# A nanobody against a DUF2384 domain

A glutamate juts from a helix in the middle of this site, with a leucine and an arginine one turn away. The target is a DUF2384 domain-containing protein from Wenzhouxiangella sp. XN201, possibly just one domain of it, and the binder is a 113-residue nanobody.

Target sequence: MRAKPTEIAKALGLANAESVTLLDLAHRCEEGLPKSCFLRLHETLAPEGQKFLNSLISPASLGRRKDGKLTPCESDGTVRLAHCWQMALETFQDESKARRFLSGPHPLLGGRPPMAVLAGSTCGAEVIYQLLGRLRYGSAA

Starting nanobody: DVQLQASGGGSVQAGGSLRLSCVASQNISIFDILGWYRQVPGSQRERVALIDDNSPDYAGSVEGRFTISRDNAKNSIYLQMNNLKPEDSAVYYCRAVTDNYYWGQGTQVTVSS

Folding the sequences together gives this model.
């Protein structure tokens, strides 16, 4: 279960999102995404200033981005975050429920919230994709 | 520092319309994200609409009914709210985001059935 590249691009606010391919996303990450892509997700996922997103890109690091672009590593993490958000939206069909899942403690993650796990690594994001897949298709968590 | 002044709230019957305005003390082109949030007492603020240089983004509950816009010359953002429902009743806050995060003072919207 994976979100379509066009849905990911829409969540990031990218121009011409409806024509974006996975290869296009890879190229944009290598060039560095606009920092607004991350800020848009922050406002969607944690509007009250939740600190979980700071482990991906801190406010101080964003302030140092003179050209307004993220590093390739930060861009890749931002795409992972957008991906997980879209999958959660499809799973729960409700923004508040999706946000609570991503930000709330989860017993299968040792009490860590899914958002913190996905921010830590590509493997962490894969765990969250699998959890969302199980929830959507009726597997016990 | 940045100050945001929201206005345009009021009372309206269901099905009606309102337009909220928010004026910034600085040039709004410096912000990466501008938006509107709303809050019902006892709940967290929820996203209503965001706008950046590309395209607006709306909460599912307001899509098709609300429109966010900006006027850089007037340092203002707007929220046009059509076909209002009682569940839209809330305090509405404007928000500006760059390296720092700013909230405006709220403006009350009350929709009676």
């Amino acid at each position: 279960m994976r979100a379509k590249p066009t849905e990911i691009a829409k969540a990031l606010g990218l121009a011409n999102a409806e024509s974006v391919t996975l290869l296009d996303l890879a190229h944009r990450c290598e060039e560095g995404l606009p920092k607004s892509c991350f800020l848009r997700l922050h406002e969607t996922l944690a509007p009250e200033g939740q600190k979980f997103l700071n482990s991906l890109i801190s406010p101080a690091s964003l302030g140092r981005r003179k050209d307004g672009k993220l590093t390739p590593c930060e861009s890749d993490g931002t795409v992972r975050l957008a991906h997980c958000w879209q999958m959660a939206l499809e799973t729960f069909q409700d923004e508040s429920k999706a946000r609570r899942f991503l930000s709330g403690p989860h017993p299968l993650l040792g009490g860590r919230p899914p958002m913190a796990v996905l921010a830590g690594s590509t493997c962490g994001a894969e765990v969250i994709y699998q959890l969302l897949g199980r929830l959507r298709y009726g597997s016990a968590a | 520092d940045v100050q945001l002044q929201a206005s345009g709230g009021g009372s309206v019957q269901a099905g009606g319309s309102l337009r909220l305005s928010c004026v910034a003390s600085q040039n709004i082109s410096i912000f990466d994200i501008l938006g509107w949030y709303r809050q019902v007492p006892g709940s967290q603020r929820e996203r209503v609409a965001l706008i950046d240089d590309n395209s607006p983004d709306y909460a599912g509950s307001v899509e098709g009914r609300f429109t966010i816009s900006r006027d850089n010359a007037k340092n203002s953002i707007y929220l046009q709210m059509n076909n209002l429902k009682p569940e839209d009743s809330a305090v509405y806050y404007c928000r500006a985001v760059t390296d720092n995060y700013y909230w405006g003072q709220g403006t009350q919207v009350t929709v009676s059935s």

Every structure and outcome here is computed, and none has been tested at the bench. Numbering runs sequentially along each chain, with no antibody scheme. The glutamate is target E43, and its neighbors are L39 and R40. Mutations are always in the binder, and each mutant is built from and compared with the running best, initially the starting nanobody.

## The CDR loops along the target helix

Binder D32 pairs with target K35 and touches L39. Binder R95 forms a salt bridge with target E43 and a hydrogen bond to the P47 backbone, while binder Y101 rests against target H42. After D32N/R95Q/Y101M, does the binder hold the target more or less avidly?

Prediction: less avidly, it seems. No reliable binding position emerges. Removing the charge from both salt bridges may be responsible, but the mutations share the blame.

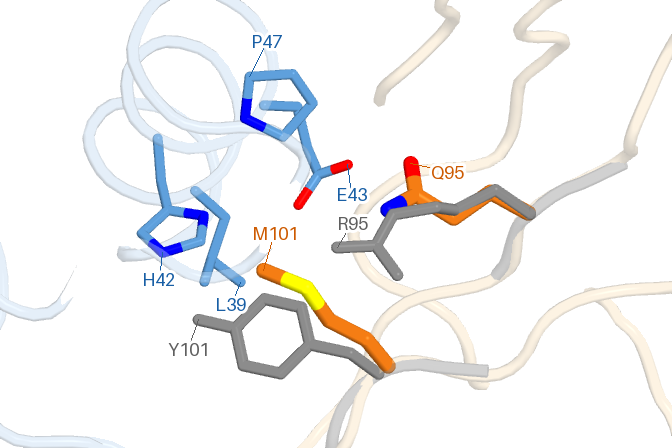
Y101M and R95Q, overlaid on the earlier pose near target H42, E43 and P47, with old side chains gray, new ones orange and target residues blue. Throughout, dashed lines are the polar contacts of just the one model drawn; some don't hold up in repeat predictions, and the text doesn't count them.

Binder D99, in CDR3, also pairs with target K35. Would ordering D99N give us a better binder?

Prediction: no, an equivalent one, so we keep the start. N99 merely grazes target P59 and G63. The salt bridge appears dispensable, perhaps because binder D32 already serves that lysine.

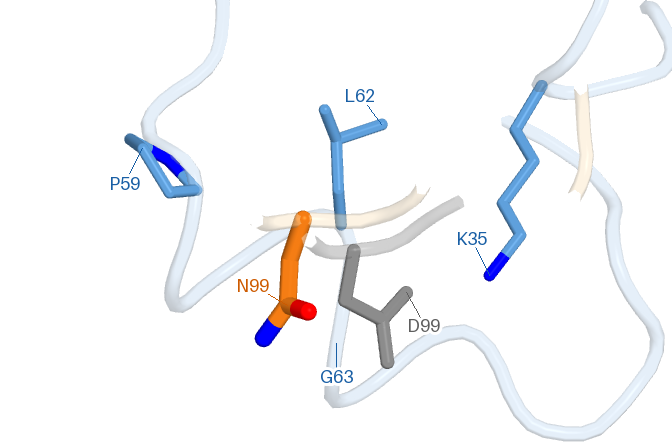
D99N beside target K35, P59 and G63.

In CDR2, binder D52 forms a salt bridge with target R40, and binder S55 makes a backbone hydrogen bond to it. True or false: D52T/S55V/D99N, which also removes the acid facing target K35, binds less tightly than the running best.

Prediction: false; binding is roughly equal, and nothing is carried forward. T52 hydrogen-bonds to target R40, while V55 keeps the backbone bond and meets target G13. Binder P56 and D57 also engage R40, and binder E63 pairs with target K10, but binder N54 loses its bond to target G13. The gains may offset the losses.

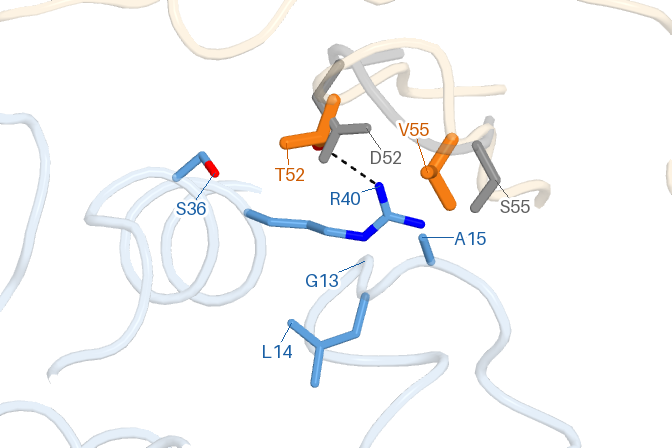
S55V and D52T near target G13 and R40.

Return to binder R95, which holds target E43 and the P47 backbone. After R95N alone, is binding more or less avid?

Prediction: less avid, with no dependable pose. Asparagine is short and neutral, so it probably can neither reach the glutamate nor balance its charge.

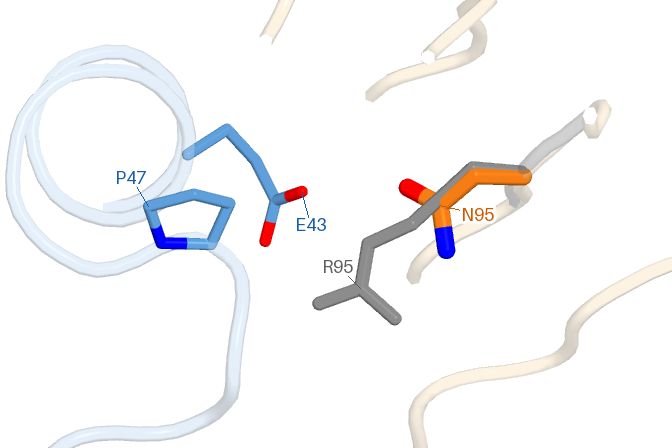
R95N, overlaid on the earlier pose beside target E43 and P47.

Binder P56 brushes target R40, R95 pairs with target E43, and Y101 lies against target H42. Is P56L/R95S/Y101W worth ordering as a better binder?

Prediction: no, it is a worse one, and its placement is uncertain. Losing the arginine could be explanation enough, so we learn little about the leucine or tryptophan.

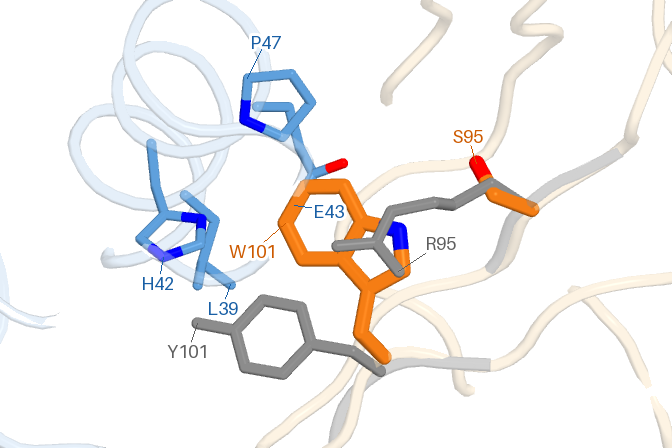
Y101W and R95S, overlaid on the earlier pose near target H42, E43 and P47.

Binder S55 bonds through the backbone to target R40, binder D57 skims target R40 and T44, and binder V97 sits against target L39 and E43. True or false: S55D/D57N/V97D binds less tightly than the running best.

Prediction: true, and no convincing complex forms. An aspartate placed between a leucine and a glutamate is the natural suspect, though it is not tested alone.

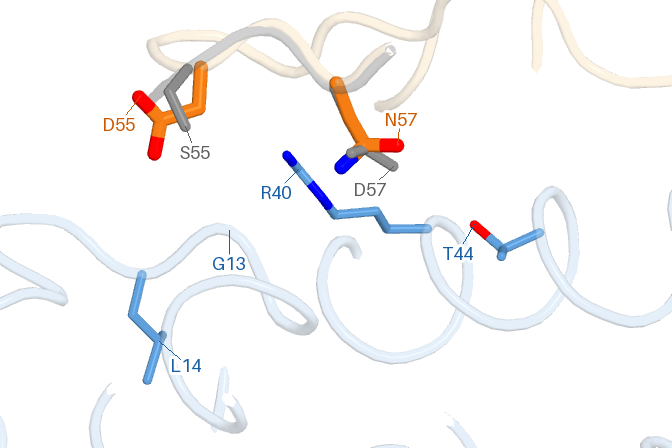
D57N and S55D, overlaid on the earlier pose near target G13, R40 and T44.

## CDR3 and the rim of the site

Binder R95, V97 and Y101 together cover target L39, H42, E43 and P47. After R95A/V97A/Y101F, is the target held more or less avidly?

Prediction: less avidly. The binder finds no settled position. The alanines probably strip away both the charge pairing and the nonpolar cover around target E43.

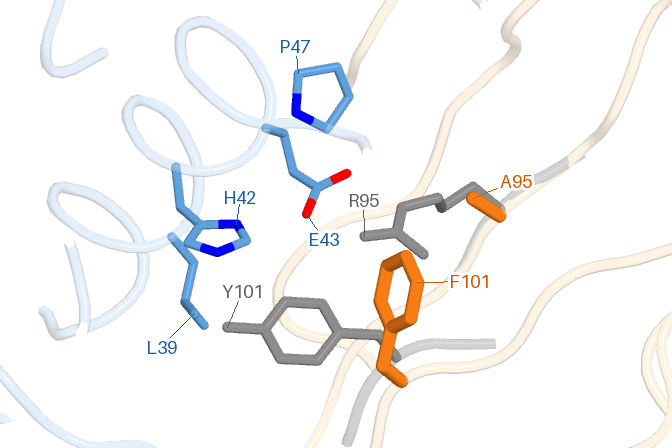
Y101F and R95A, overlaid on the earlier pose near target H42, E43 and P47.

Now take binder V97 alone, nestled against target L39 and E43. Would V97F buy us a better binder?

Prediction: no, a worse one, without a trustworthy pose. Phenylalanine keeps the nonpolar character, so size or shape is the likely problem: a ring may not fit where valine does.

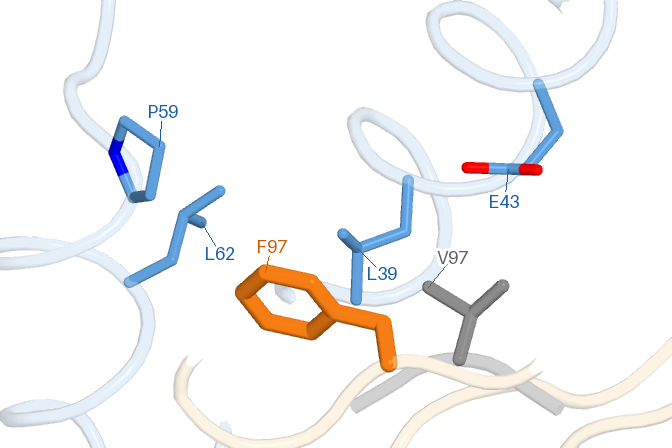
V97F near target L39, E43, P59 and L62.

Binder D32 and D99 both pair with target K35, and V97 meets target L39 and E43. True or false: D32N/V97F/D99T binds less tightly.

Prediction: true, again with no clear docking. V97F is harmful by itself, so we cannot tell what leaving target K35 without either acid costs.

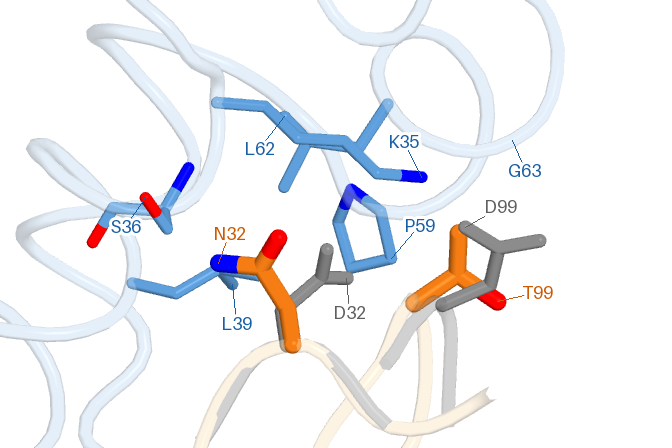
D32N and D99T, overlaid on the earlier pose near target K35, S36 and L39.

Binder S55 reaches target R40 through a backbone hydrogen bond. After S55N, does the binder bind more or less avidly?

Prediction: apparently neither, and serine stays. N55 keeps that bond and adds one to the target G13 backbone, while binder N54 loses its own bond to G13. One asparagine seems simply to take over from another.

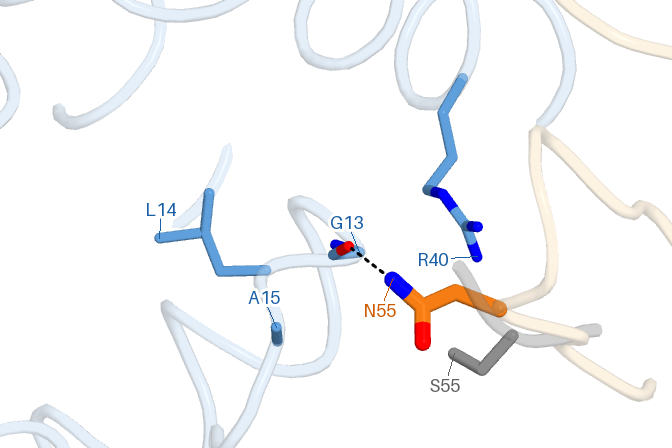
S55N beside target G13 and R40.

Back to binder D99 and its salt bridge with target K35. Would ordering D99S improve on what we have?

Prediction: no, it gives an equivalent binder and is not kept. S99 makes no lasting contact with the target. As with asparagine, this suggests that the acid contributes little.

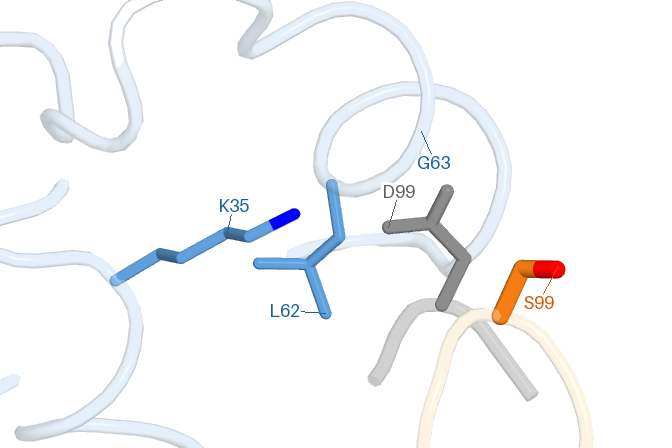
D99S near target K35, L62 and G63.

Binder D32 contacts target K35 and L39, S55 bonds to target R40, and D57 lightly touches target R40 and T44. True or false: D32S/S55Y/D57Y binds less tightly than the running best.

Prediction: true, and the pose is unresolved. The tyrosines may crowd target R40, or the salt bridge from position 32 may be missed; we cannot separate these possibilities.

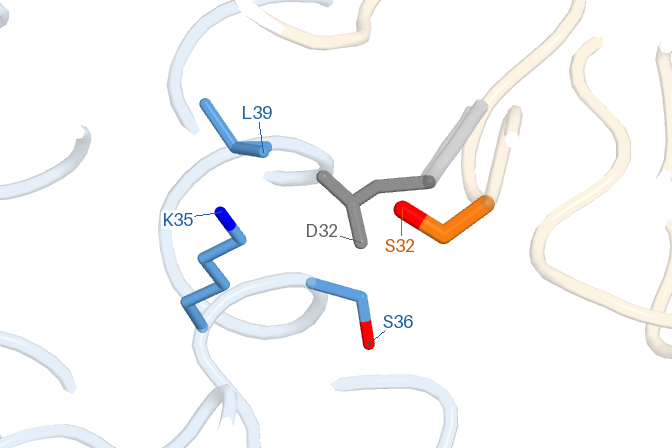
D32S, overlaid on the earlier pose beside target K35, S36 and L39.

Binder Y101 leans on target H42. After Y101Q, is binding more or less avid?

Prediction: less avid, with no credible placement. A flexible amide may be a poor substitute for a ring, whether against the histidine or in supporting CDR3 itself.

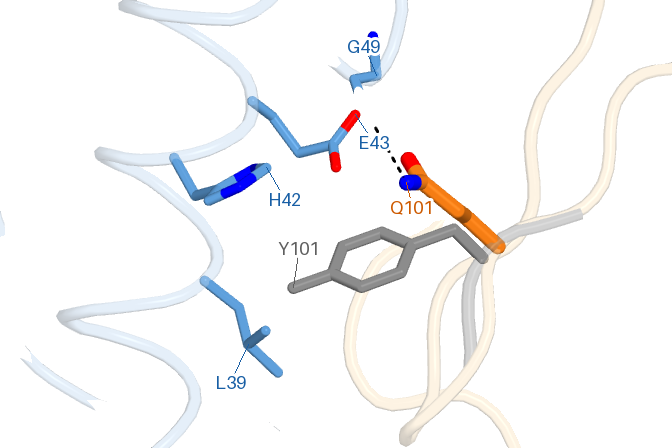
Y101Q near target L39, H42 and E43.

## Around target K35, L39 and R40

Binder I33, in CDR1, lies against target L39 and R40. Binder D52 and D99 pair with target R40 and K35, respectively. Would ordering I33V/D52T/D99N give us a better binder?

Prediction: yes, a far better one, and it becomes the running best. V33 keeps isoleucine's partners, T52 both hydrogen-bonds to and lies against target R40, and N99 hydrogen-bonds to target K35. Binder D32, Q44 and S55 gain contact with target S36, E48 and G13, respectively, while the N54 bond and Y101's contact with target H42 disappear.

The smaller valine may let the loops seat more closely. However, the earlier mutant with D52T/D99N also differed at position 55, so I33V cannot take sole credit.

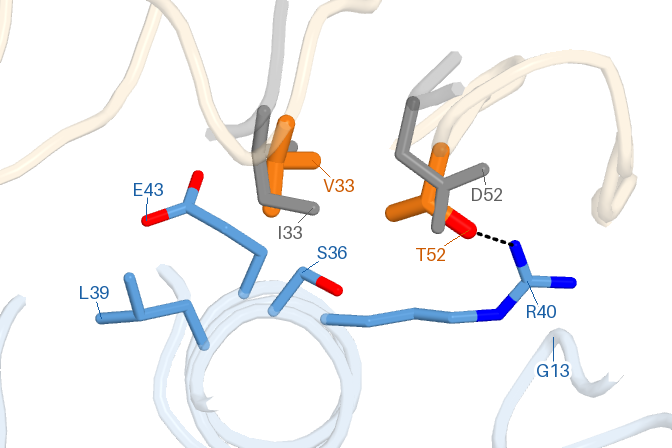
I33V and D52T near target S36, L39 and R40.

Now binder V33 touches target L39 and R40, S55 meets target G13 and R40, and N99 bonds to target K35. True or false: V33I/S55G/N99D binds less tightly than the running best.

Prediction: true, far less tightly. The pose shifts. I33 keeps the same neighbors, but G55 has no stable contact, and D99 lies against target G63 instead of pairing with K35. Binder D32 loses its close fit against target K35 and S36, and added framework contacts with target E43 and E48 evidently do not compensate. Extra bulk at 33 or a looser CDR2 could contribute.

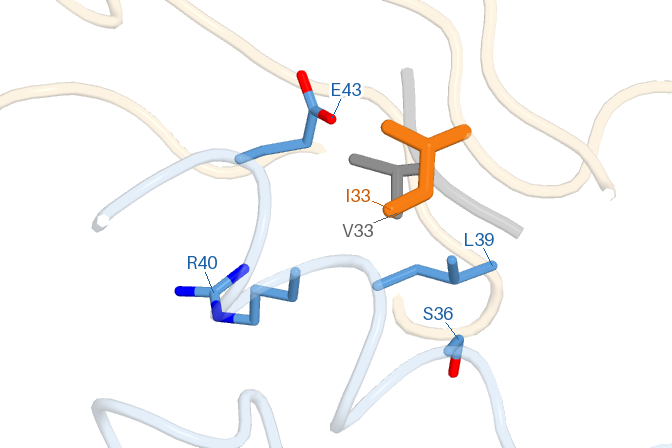
V33I beside target L39, R40 and E43.

Binder D57 makes only glancing contact with target R40 and T44. After D57S, is the target bound more or less avidly?

Prediction: more avidly, it seems, and this mutant becomes the running best. S57 just brushes target R40, and binder Q44 loses contact with target E48, so the contacts do not explain the gain. Perhaps a small, neutral side chain is easier to accommodate here.

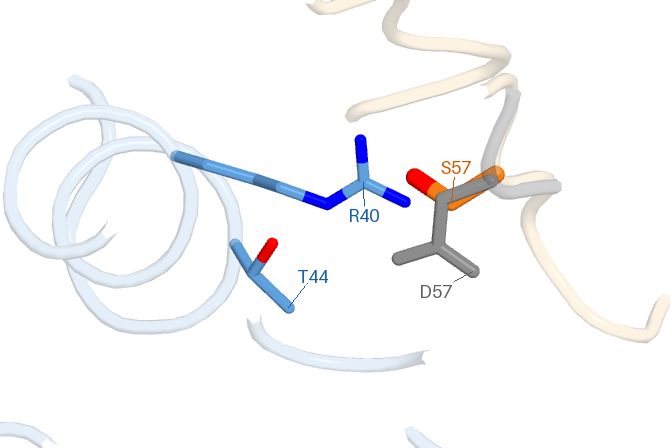
D57S near target R40 and T44.

Binder T52 bonds to and rests against target R40, S57 grazes it, and T98 skims target K35 and L39. Is T52W/S57E/T98S the better binder to order?

Prediction: no, it is far worse. W52 contacts target L39 and R40, E57 forms a salt bridge with R40, and S98 brushes target L39 and L62. But the pose moves: although binder Y101 reaches target Q50, binder D32 loses its fit against target K35 and S36, and binder V33 leaves target R40. Tryptophan may wedge CDR1 away, though it is not isolated.

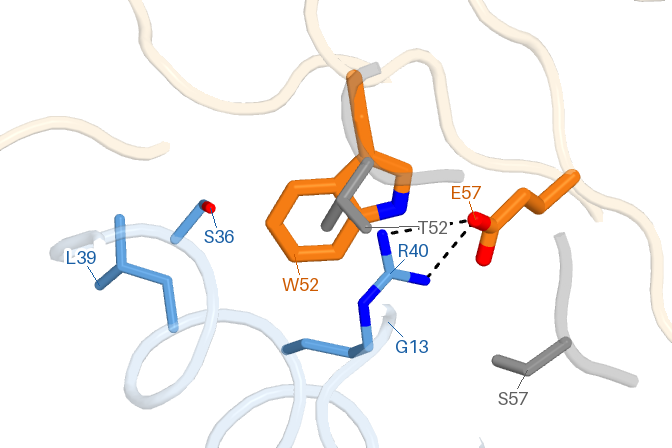
T52W and S57E near target S36, L39 and R40.

Binder S55 contacts target G13 and R40, A59 lies at the fringe of target E95, and N99 bonds to target K35. True or false: S55H/A59K/N99M binds less tightly than the running best.

Prediction: true. H55 keeps serine's contacts and adds target A15, K59 gains no salt bridge with target E95, and M99 settles against target L62 and G63. Losing the bond to K35 may matter in this background, although position 99 tolerated its absence earlier.

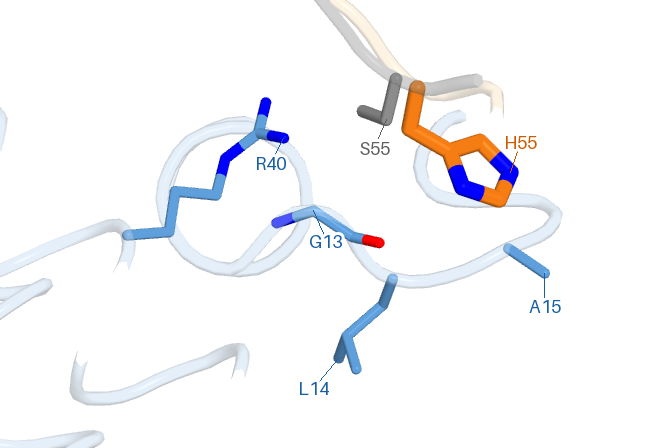
S55H near target G13, A15 and R40.

## What the target wants

The best design overall carries I33V/D52T/D57S/D99N. It is predicted to bind far better than the start, with moderate confidence in the modelled interface.

Final nanobody: DVQLQASGGGSVQAGGSLRLSCVASQNISIFDVLGWYRQVPGSQRERVALITDNSPSYAGSVEGRFTISRDNAKNSIYLQMNNLKPEDSAVYYCRAVTNNYYWGQGTQVTVSS

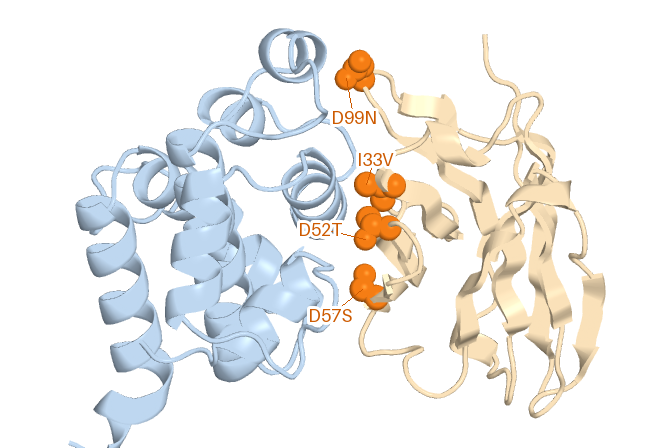
The whole final complex, with the target pale blue, the binder pale orange and side chains that differ from the start as orange spheres.

At the center, the predictions favor arginine at binder position 95 to pair with target E43, and a compact valine at 97 against target L39 and E43. Binder Y37 and L50 also contact E43, and binder R47 pairs with target E95 despite lying near target R99, but none of these three is varied. Binder Y101 is best retained, even though its contact with target H42 does not persist.

Around target L39 and R40, the predictions favor modest side chains: valine at binder 33, threonine at 52, and serine at 55 and 57. Target K35 is met by binder D32 and a neutral N99. Of the retained mutations, only D57S shows a benefit alone; the others succeed as a set.

The predictions argue against replacing binder R95, putting a ring at 97 or glutamine at 101, and, less certainly, crowding CDR2 with large aromatics. An extra salt bridge at the rim is no guarantee of tighter predicted binding, and a close fit along the helix seems to count for more.